Scientist: The target is a NIPSNAP domain-containing protein from Flavobacteriaceae, possibly just one domain of it, and the binder is an 83-residue minibinder.

Target sequence: MMKKTILIAVLLSFYMGISQSSTHVSMIDYVQVLNKNKAEALFYYQNNWEQLRIQAIEKGYIVSYQLLETKPTPETPYTFMLITTYKNKAQYEASEKNFRKLIDAGDGLKLLNEKKPNDFRKIIIHQDNVKHWD

Starting design: MDERIKLFFKKAKEYVKEKGFDKIKLEIEEKTKNGNTNYYLIIKKGKIEVERKILWEDIHIFVQFKDSDIDDFKLEIVKVNNQ

Backbone model:
Amino acid sequence: MMKKTILIAVLLSFYMGISQSSTHVSMIDYVQVLNKNKAEALFYYQNNWEQLRIQAIEKGYIVSYQLLETKPTPETPYTFMLITTYKNKAQYEASEKNFRKLIDAGDGLKLLNEKKPNDFRKIIIHQDNVKHWD
Amino acid sequence: MDERIKLFFKKAKEYVKEKGFDKIKLEIEEKTKNGNTNYYLIIKKGKIEVERKILWEDIHIFVQFKDSDIDDFKLEIVKVNNQ
Repeated sequence: MMKKTILIAVLLSFYMGISQSSTHVSMIDYVQVLNKNKAEALFYYQNNWEQLRIQAIEKGYIVSYQLLETKPTPETPYTFMLITTYKNKAQYEASEKNFRKLIDAGDGLKLLNEKKPNDFRKIIIHQDNVKHWD
Repeated sequence: MDERIKLFFKKAKEYVKEKGFDKIKLEIEEKTKNGNTNYYLIIKKGKIEVERKILWEDIHIFVQFKDSDIDDFKLEIVKVNNQ
């Protein structure tokens, strides 16, 4: 009887831990490539957006990031999805303060060629407070 | 108010004037919560009021290229004007 009660309590604790929502919060940007300038847009995100996230992880400002590519369609005309994941709401709410520090310490935005961000990319969907169920 | 935010606000107002959006009024609002200060663009038309957080990554683009790279905010302003 006592052994069965301990096993049930352990299984319930494990089950409850698995079923709980994560405290992680994400921000997602969906990026349309403009004027067939995918190379310029990818270079821009890899050398600026991603480098900021690498620094942010190192500083403990965010948990993770994902720079993702998909095939655009007329219904979903974006090519890139930019995901930033914070450990909790408090870290998410400090995001602008923390990224300001990184930007102010940096050397400016890098470009592949003479084209400027407005020539090659546009954020068409922005999602805040994206909840995790893992 | 940070000079980069002032410049951004000036350009946003110039856009509204250039487009002839006579009923649009713009304001900057500074909010501090738990030691985190954020800036918001407030877009007004009559009783409609929309608040858009200004991201430092967007300001970074705007400042470096010295042209009116406020396209994400332009879209929001147009949305409010069409309501």

What is the site like?

Colleague: It spans helices, strands and loops, mixing charged side chains with a hydrophobic patch around target Y44, L52, I103 and L109. All structures and outcomes here are computed, so any verdict on binding is a prediction and not a measurement.

Scientist: Each step mutates the parent sequence, the best binder so far. What do D71S and D72N do?

Colleague: They rank level with the parent, which stays. Binder position 71 only grazes target N118 either way, and N72 rests a little more firmly against target I123. Neither aspartate has much contact to lose.

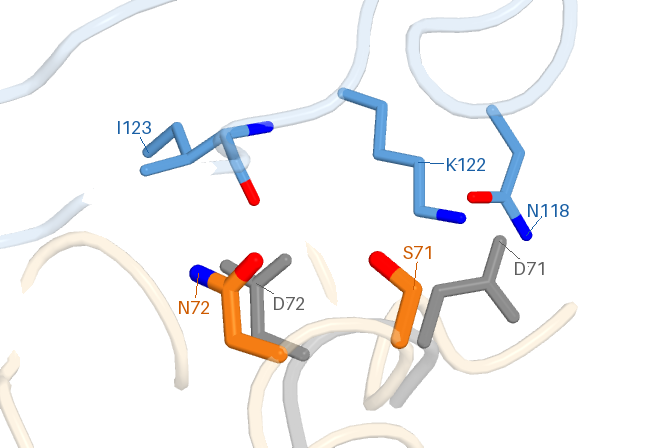
D71S and D72N near target N118, K122 and I123, with old side chains gray, new ones orange and target residues blue. These views use one predicted model apiece and draw its polar contacts as dashes; the description keeps to bonds found in a majority of the models.

Scientist: And Q64Y with D69H?

Colleague: That scores about the same and is not kept. Like glutamine, binder Y64 lies against target G108 and L109 and hydrogen bonds to the L109 backbone. Binder H69 loses the hydrogen bond to target N118, while binder D72 gains a salt bridge to target R121, perhaps compensating.

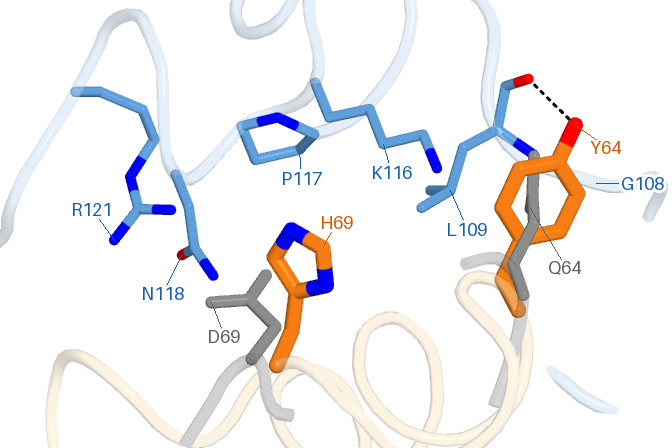
Q64Y and D69H beside target G108, L109 and N118.

Scientist: What about H60M and Q64L?

Colleague: The pair ranks worse. Binder M60 keeps target I103 and L109 but loses G108, and leucine at 64 cannot hydrogen bond to the target L109 backbone. Even this greasy patch may need a polar partner, though either mutation could be responsible.

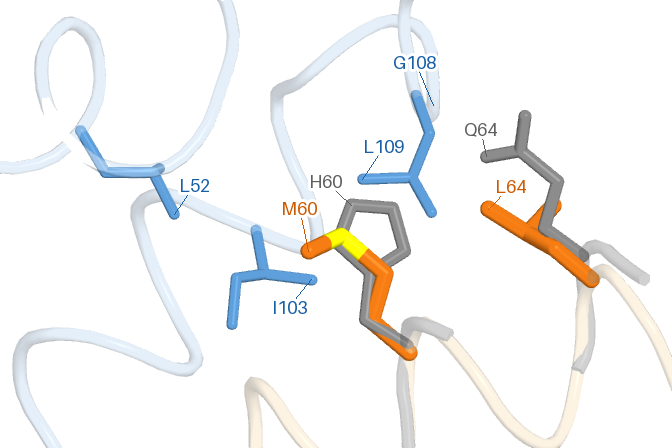
H60M and Q64L with target L52, I103, G108 and L109.

Scientist: How do R4K and Q64E fare?

Colleague: They score far below the parent, and the binder cannot be placed reliably. In the parent, binder R4 forms a salt bridge with target D104. Lysine is shorter, and glutamate at 64 lacks the amide that can donate a hydrogen bond to the target backbone, but these explanations remain guesses.

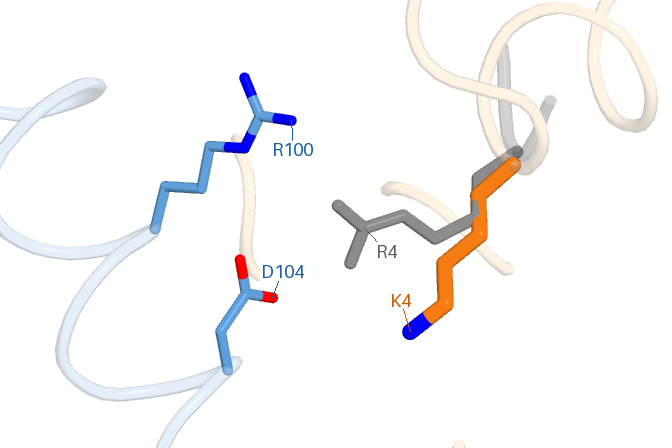
R4K near target R100 and D104, with the variant laid onto the earlier design's pose.

Scientist: And L55K with D69M?

Colleague: This ranks better and becomes the parent sequence. Binder L55, in a loop, only leans on target E96; lysine keeps that contact and adds a salt bridge to target D29. Binder M69 hydrogen bonds to target N118 through its backbone. A positive charge between acidic residues plausibly helps, although the mutations arrive together.

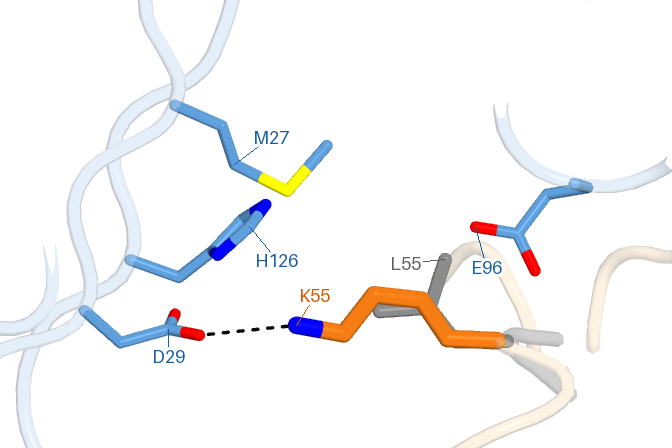
L55K among target M27, D29, E96 and H126.

Scientist: What happens with I54H and D72I?

Colleague: The design ranks far worse, with no dependable placement on the target. Binder I54 only brushes target E96, but binder D72, in the third helix, now pairs with target R121 and hydrogen bonds to the I123 backbone. Isoleucine's side chain can do neither, though histidine might also disturb the binder's own loop.

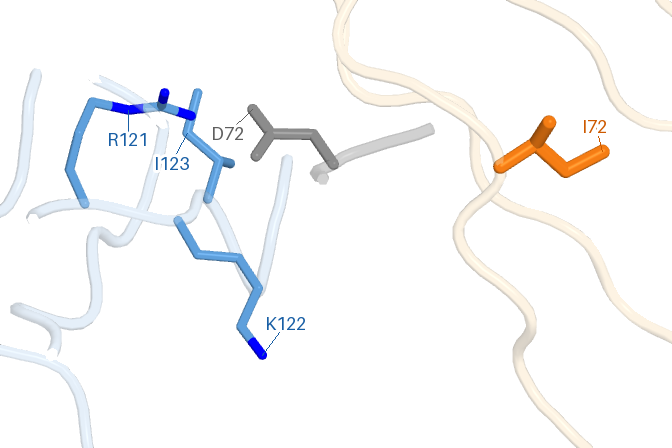
D72I near target R121, K122 and I123, with the variant laid onto the earlier design's pose.

Scientist: How about D71S with D72Q?

Colleague: It ties with the parent, so that stays. Binder S71 only skims target N118, and Q72 gives up the aspartate's hold on target R121 and I123. Binder D67 trades target K116 for N118. The contacts do not explain why these losses cost so little.

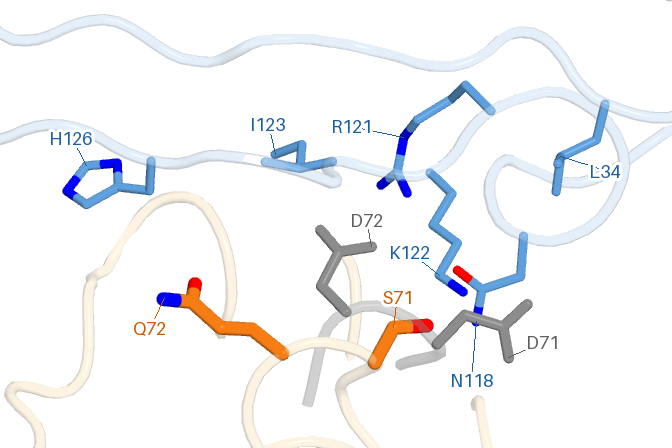
D71S and D72Q near target N118, R121, K122 and I123.

Scientist: And K53R with K55E?

Colleague: Together they score below the parent. Binder R53 adds hydrogen bonds to target Y92 and S95 and a salt bridge to E96. However, binder E55 loses the bridge to target D29 and puts negative charge beside target E96, which may outweigh those gains.

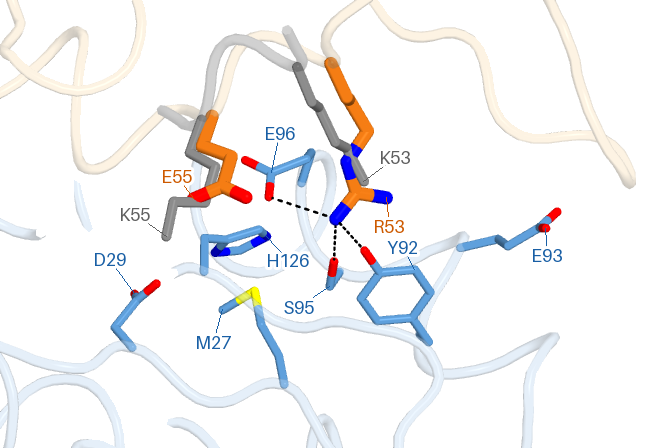
K53R and K55E with target D29, Y92, S95 and E96.

Scientist: What do K55R and D71S do?

Colleague: They score above the parent, and both are carried forward. Binder R55 keeps lysine's contacts with target D29 and E96. Where binder D71 engages only target N118, serine hydrogen bonds to both N118 and the R121 backbone and touches K122. Its small hydroxyl seems to fit here, but the earlier D71S variants, which also change D72, show no gain, so credit is uncertain.

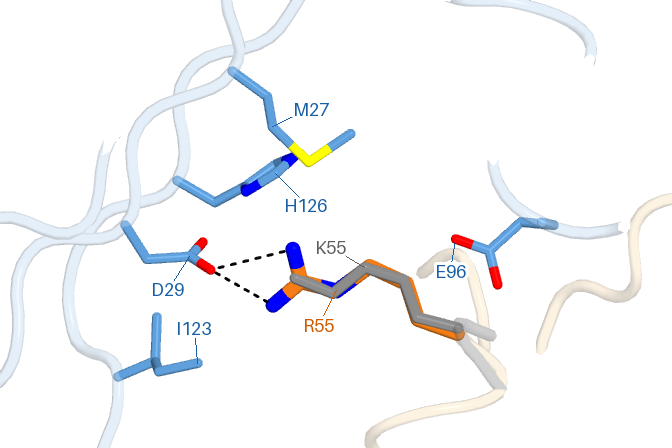
K55R among target M27, D29, E96 and H126.

Scientist: And K33E with R55L?

Colleague: That combination ranks worse. Binder K33, on the first strand, has a salt bridge to target E93 despite nearby K89, whereas glutamate makes no lasting contact. Binder L55 touches target M27 and E96 but cannot pair with D29. Both mutations remove a positive partner for a target acid, a likely cost.

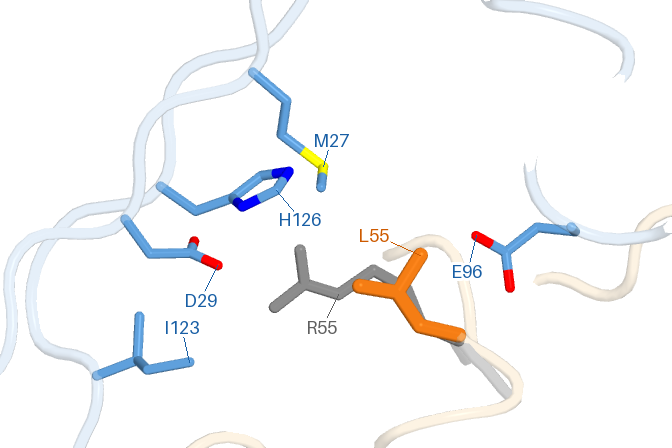
R55L among target M27, D29 and E96.

Scientist: What about K33E with D72S?

Colleague: It scores below the parent. The bridge to target E93 goes again, and binder S72 lets go of target R121, K122 and I123. Since losing D72 is tolerated in the glutamine variant, K33E may account for much of the drop.

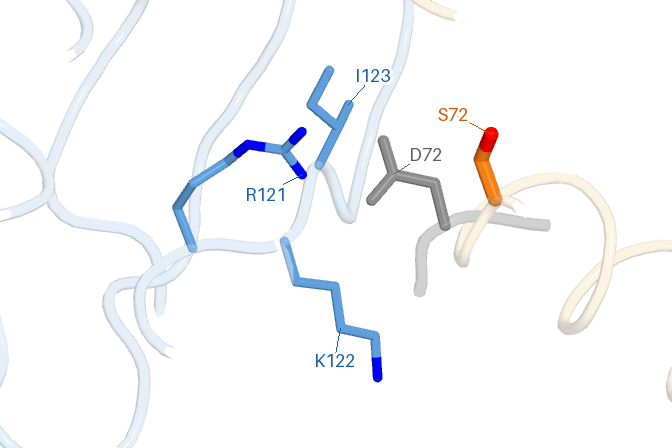
D72S near target R121, K122 and I123.

Scientist: How do K53H and W56Y compare?

Colleague: They rank worse. Binder H53 still touches target E96. At the start of the binder's second helix, W56 lies across target E96 and R100; tyrosine keeps the backbone hydrogen bond to E96 but shifts toward I103 and hydrogen bonds to D104. Binder R4 loses its bridge to target D104, so the new bond may merely displace an existing one.

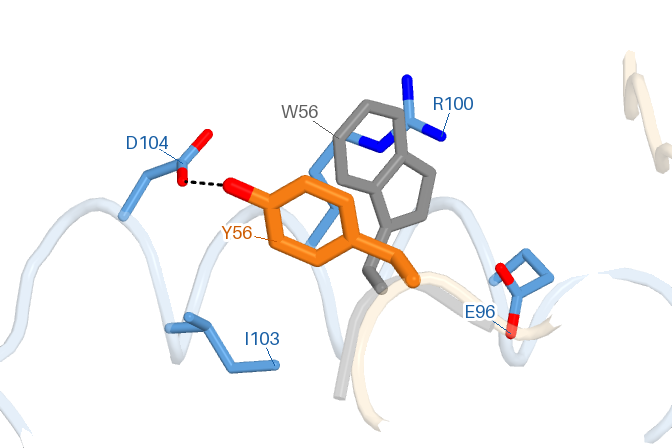
W56Y with target E96, R100, I103 and D104.

Scientist: And H60W with K74T?

Colleague: The ranking is essentially unchanged, so neither is kept. Binder W60 retains target I103 and L109 and spreads onto N48, L52 and G108, while T74 gives up lysine's faint contact with target N118. There appears to be room for a larger ring, without a clear reward.

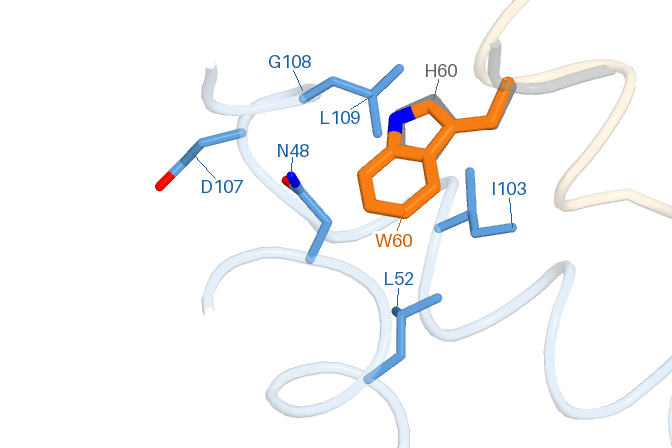
H60W with target N48, L52, I103, G108 and L109.

Scientist: What about W56Y with S71D?

Colleague: This scores far below the parent. Binder Y56 shifts toward target D104 as before. Binder D71 keeps a hydrogen bond to target N118 but loses R121 and K122, and binder M69 loses its backbone bond to N118. The drop exceeds that of the other W56Y variant, suggesting that serine matters in this parent.

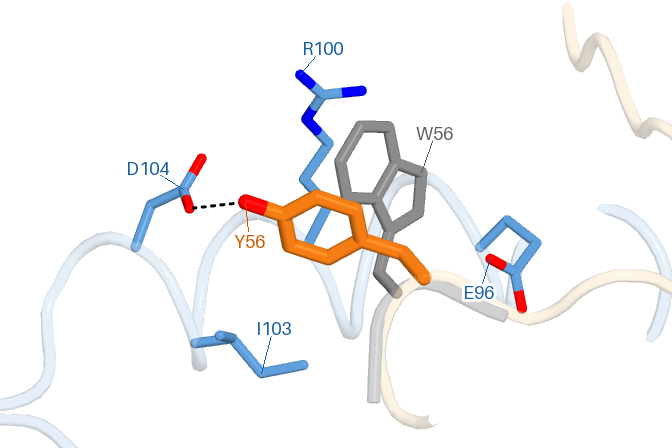
W56Y beside target E96, R100, I103 and D104.

Scientist: And K53R with I70V?

Colleague: The result ranks worse. Binder R53 trades lysine's contact with target E96 for a hydrogen bond to Y92. Binder I70 only brushes target N118 and R121, yet with valine there, neighboring M69 and S71 lose their backbone bonds to N118. Isoleucine may help shape that loop.

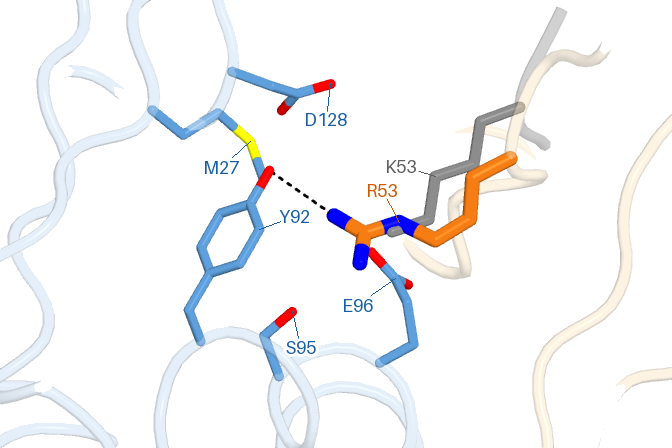
K53R near target Y92, S95 and E96.

Scientist: What do R4M and R55S do?

Colleague: They score below the parent. Binder M4 loses the salt bridge to target D104, and S55 loses the one to target D29 while scarcely reaching E96. Neutral side chains probably leave those acids without good partners.

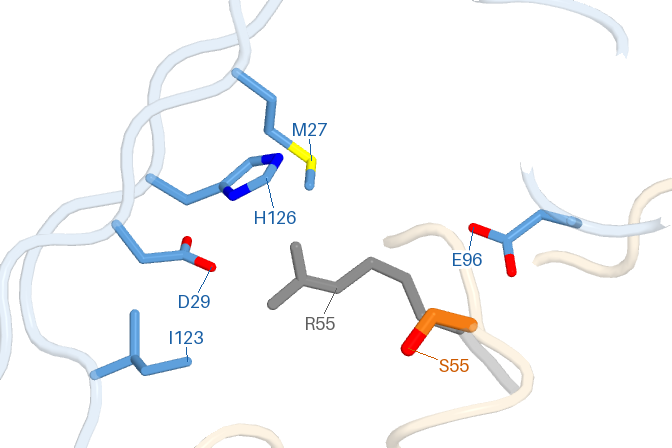
R55S near target M27, D29 and E96.

Scientist: Which design comes out best overall?

Colleague: The one carrying L55R, D69M and D71S relative to the start. It ranks better than the starting design, and its predicted interface is confident.

Final design: MDERIKLFFKKAKEYVKEKGFDKIKLEIEEKTKNGNTNYYLIIKKGKIEVERKIRWEDIHIFVQFKDSMISDFKLEIVKVNNQ

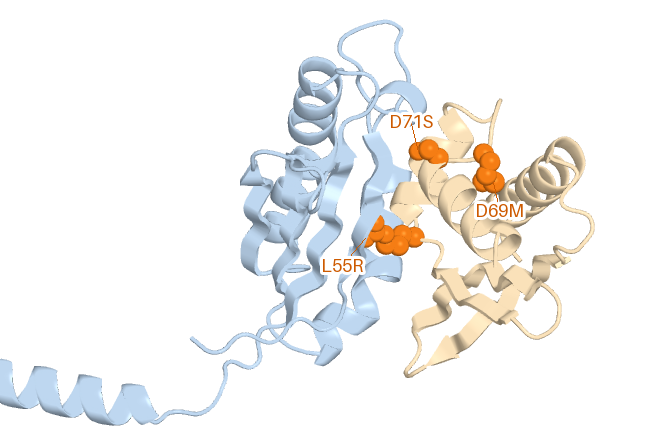
The whole final complex, with the target pale blue, the binder pale orange and side chains that differ from the start as orange spheres.

Scientist: So what does this target want from a binder?

Colleague: The predictions favor a hydrophobic center ringed by matched charges, though paired mutations leave individual credit uncertain. Binder W56 covers target E96 and R100, a ring at 60 meets target I103 and L109, and binder I61 and F65, never varied, lie against target L109 and P117. Position 64 suits glutamine or tyrosine, which hydrogen bond to the target L109 backbone.

Around that center, the predictions favor positive side chains at binder 4, 33 and especially 55, facing target D104, E93 and D29. Binder S71 and the M69 backbone hold target N118, while binder D72 pairs with target R121 but is sometimes dispensable. They argue against neutral or acidic residues at 55, glutamate at 33 or 64, leucine at 64, tyrosine at 56, replacing K53, and isoleucine at 72.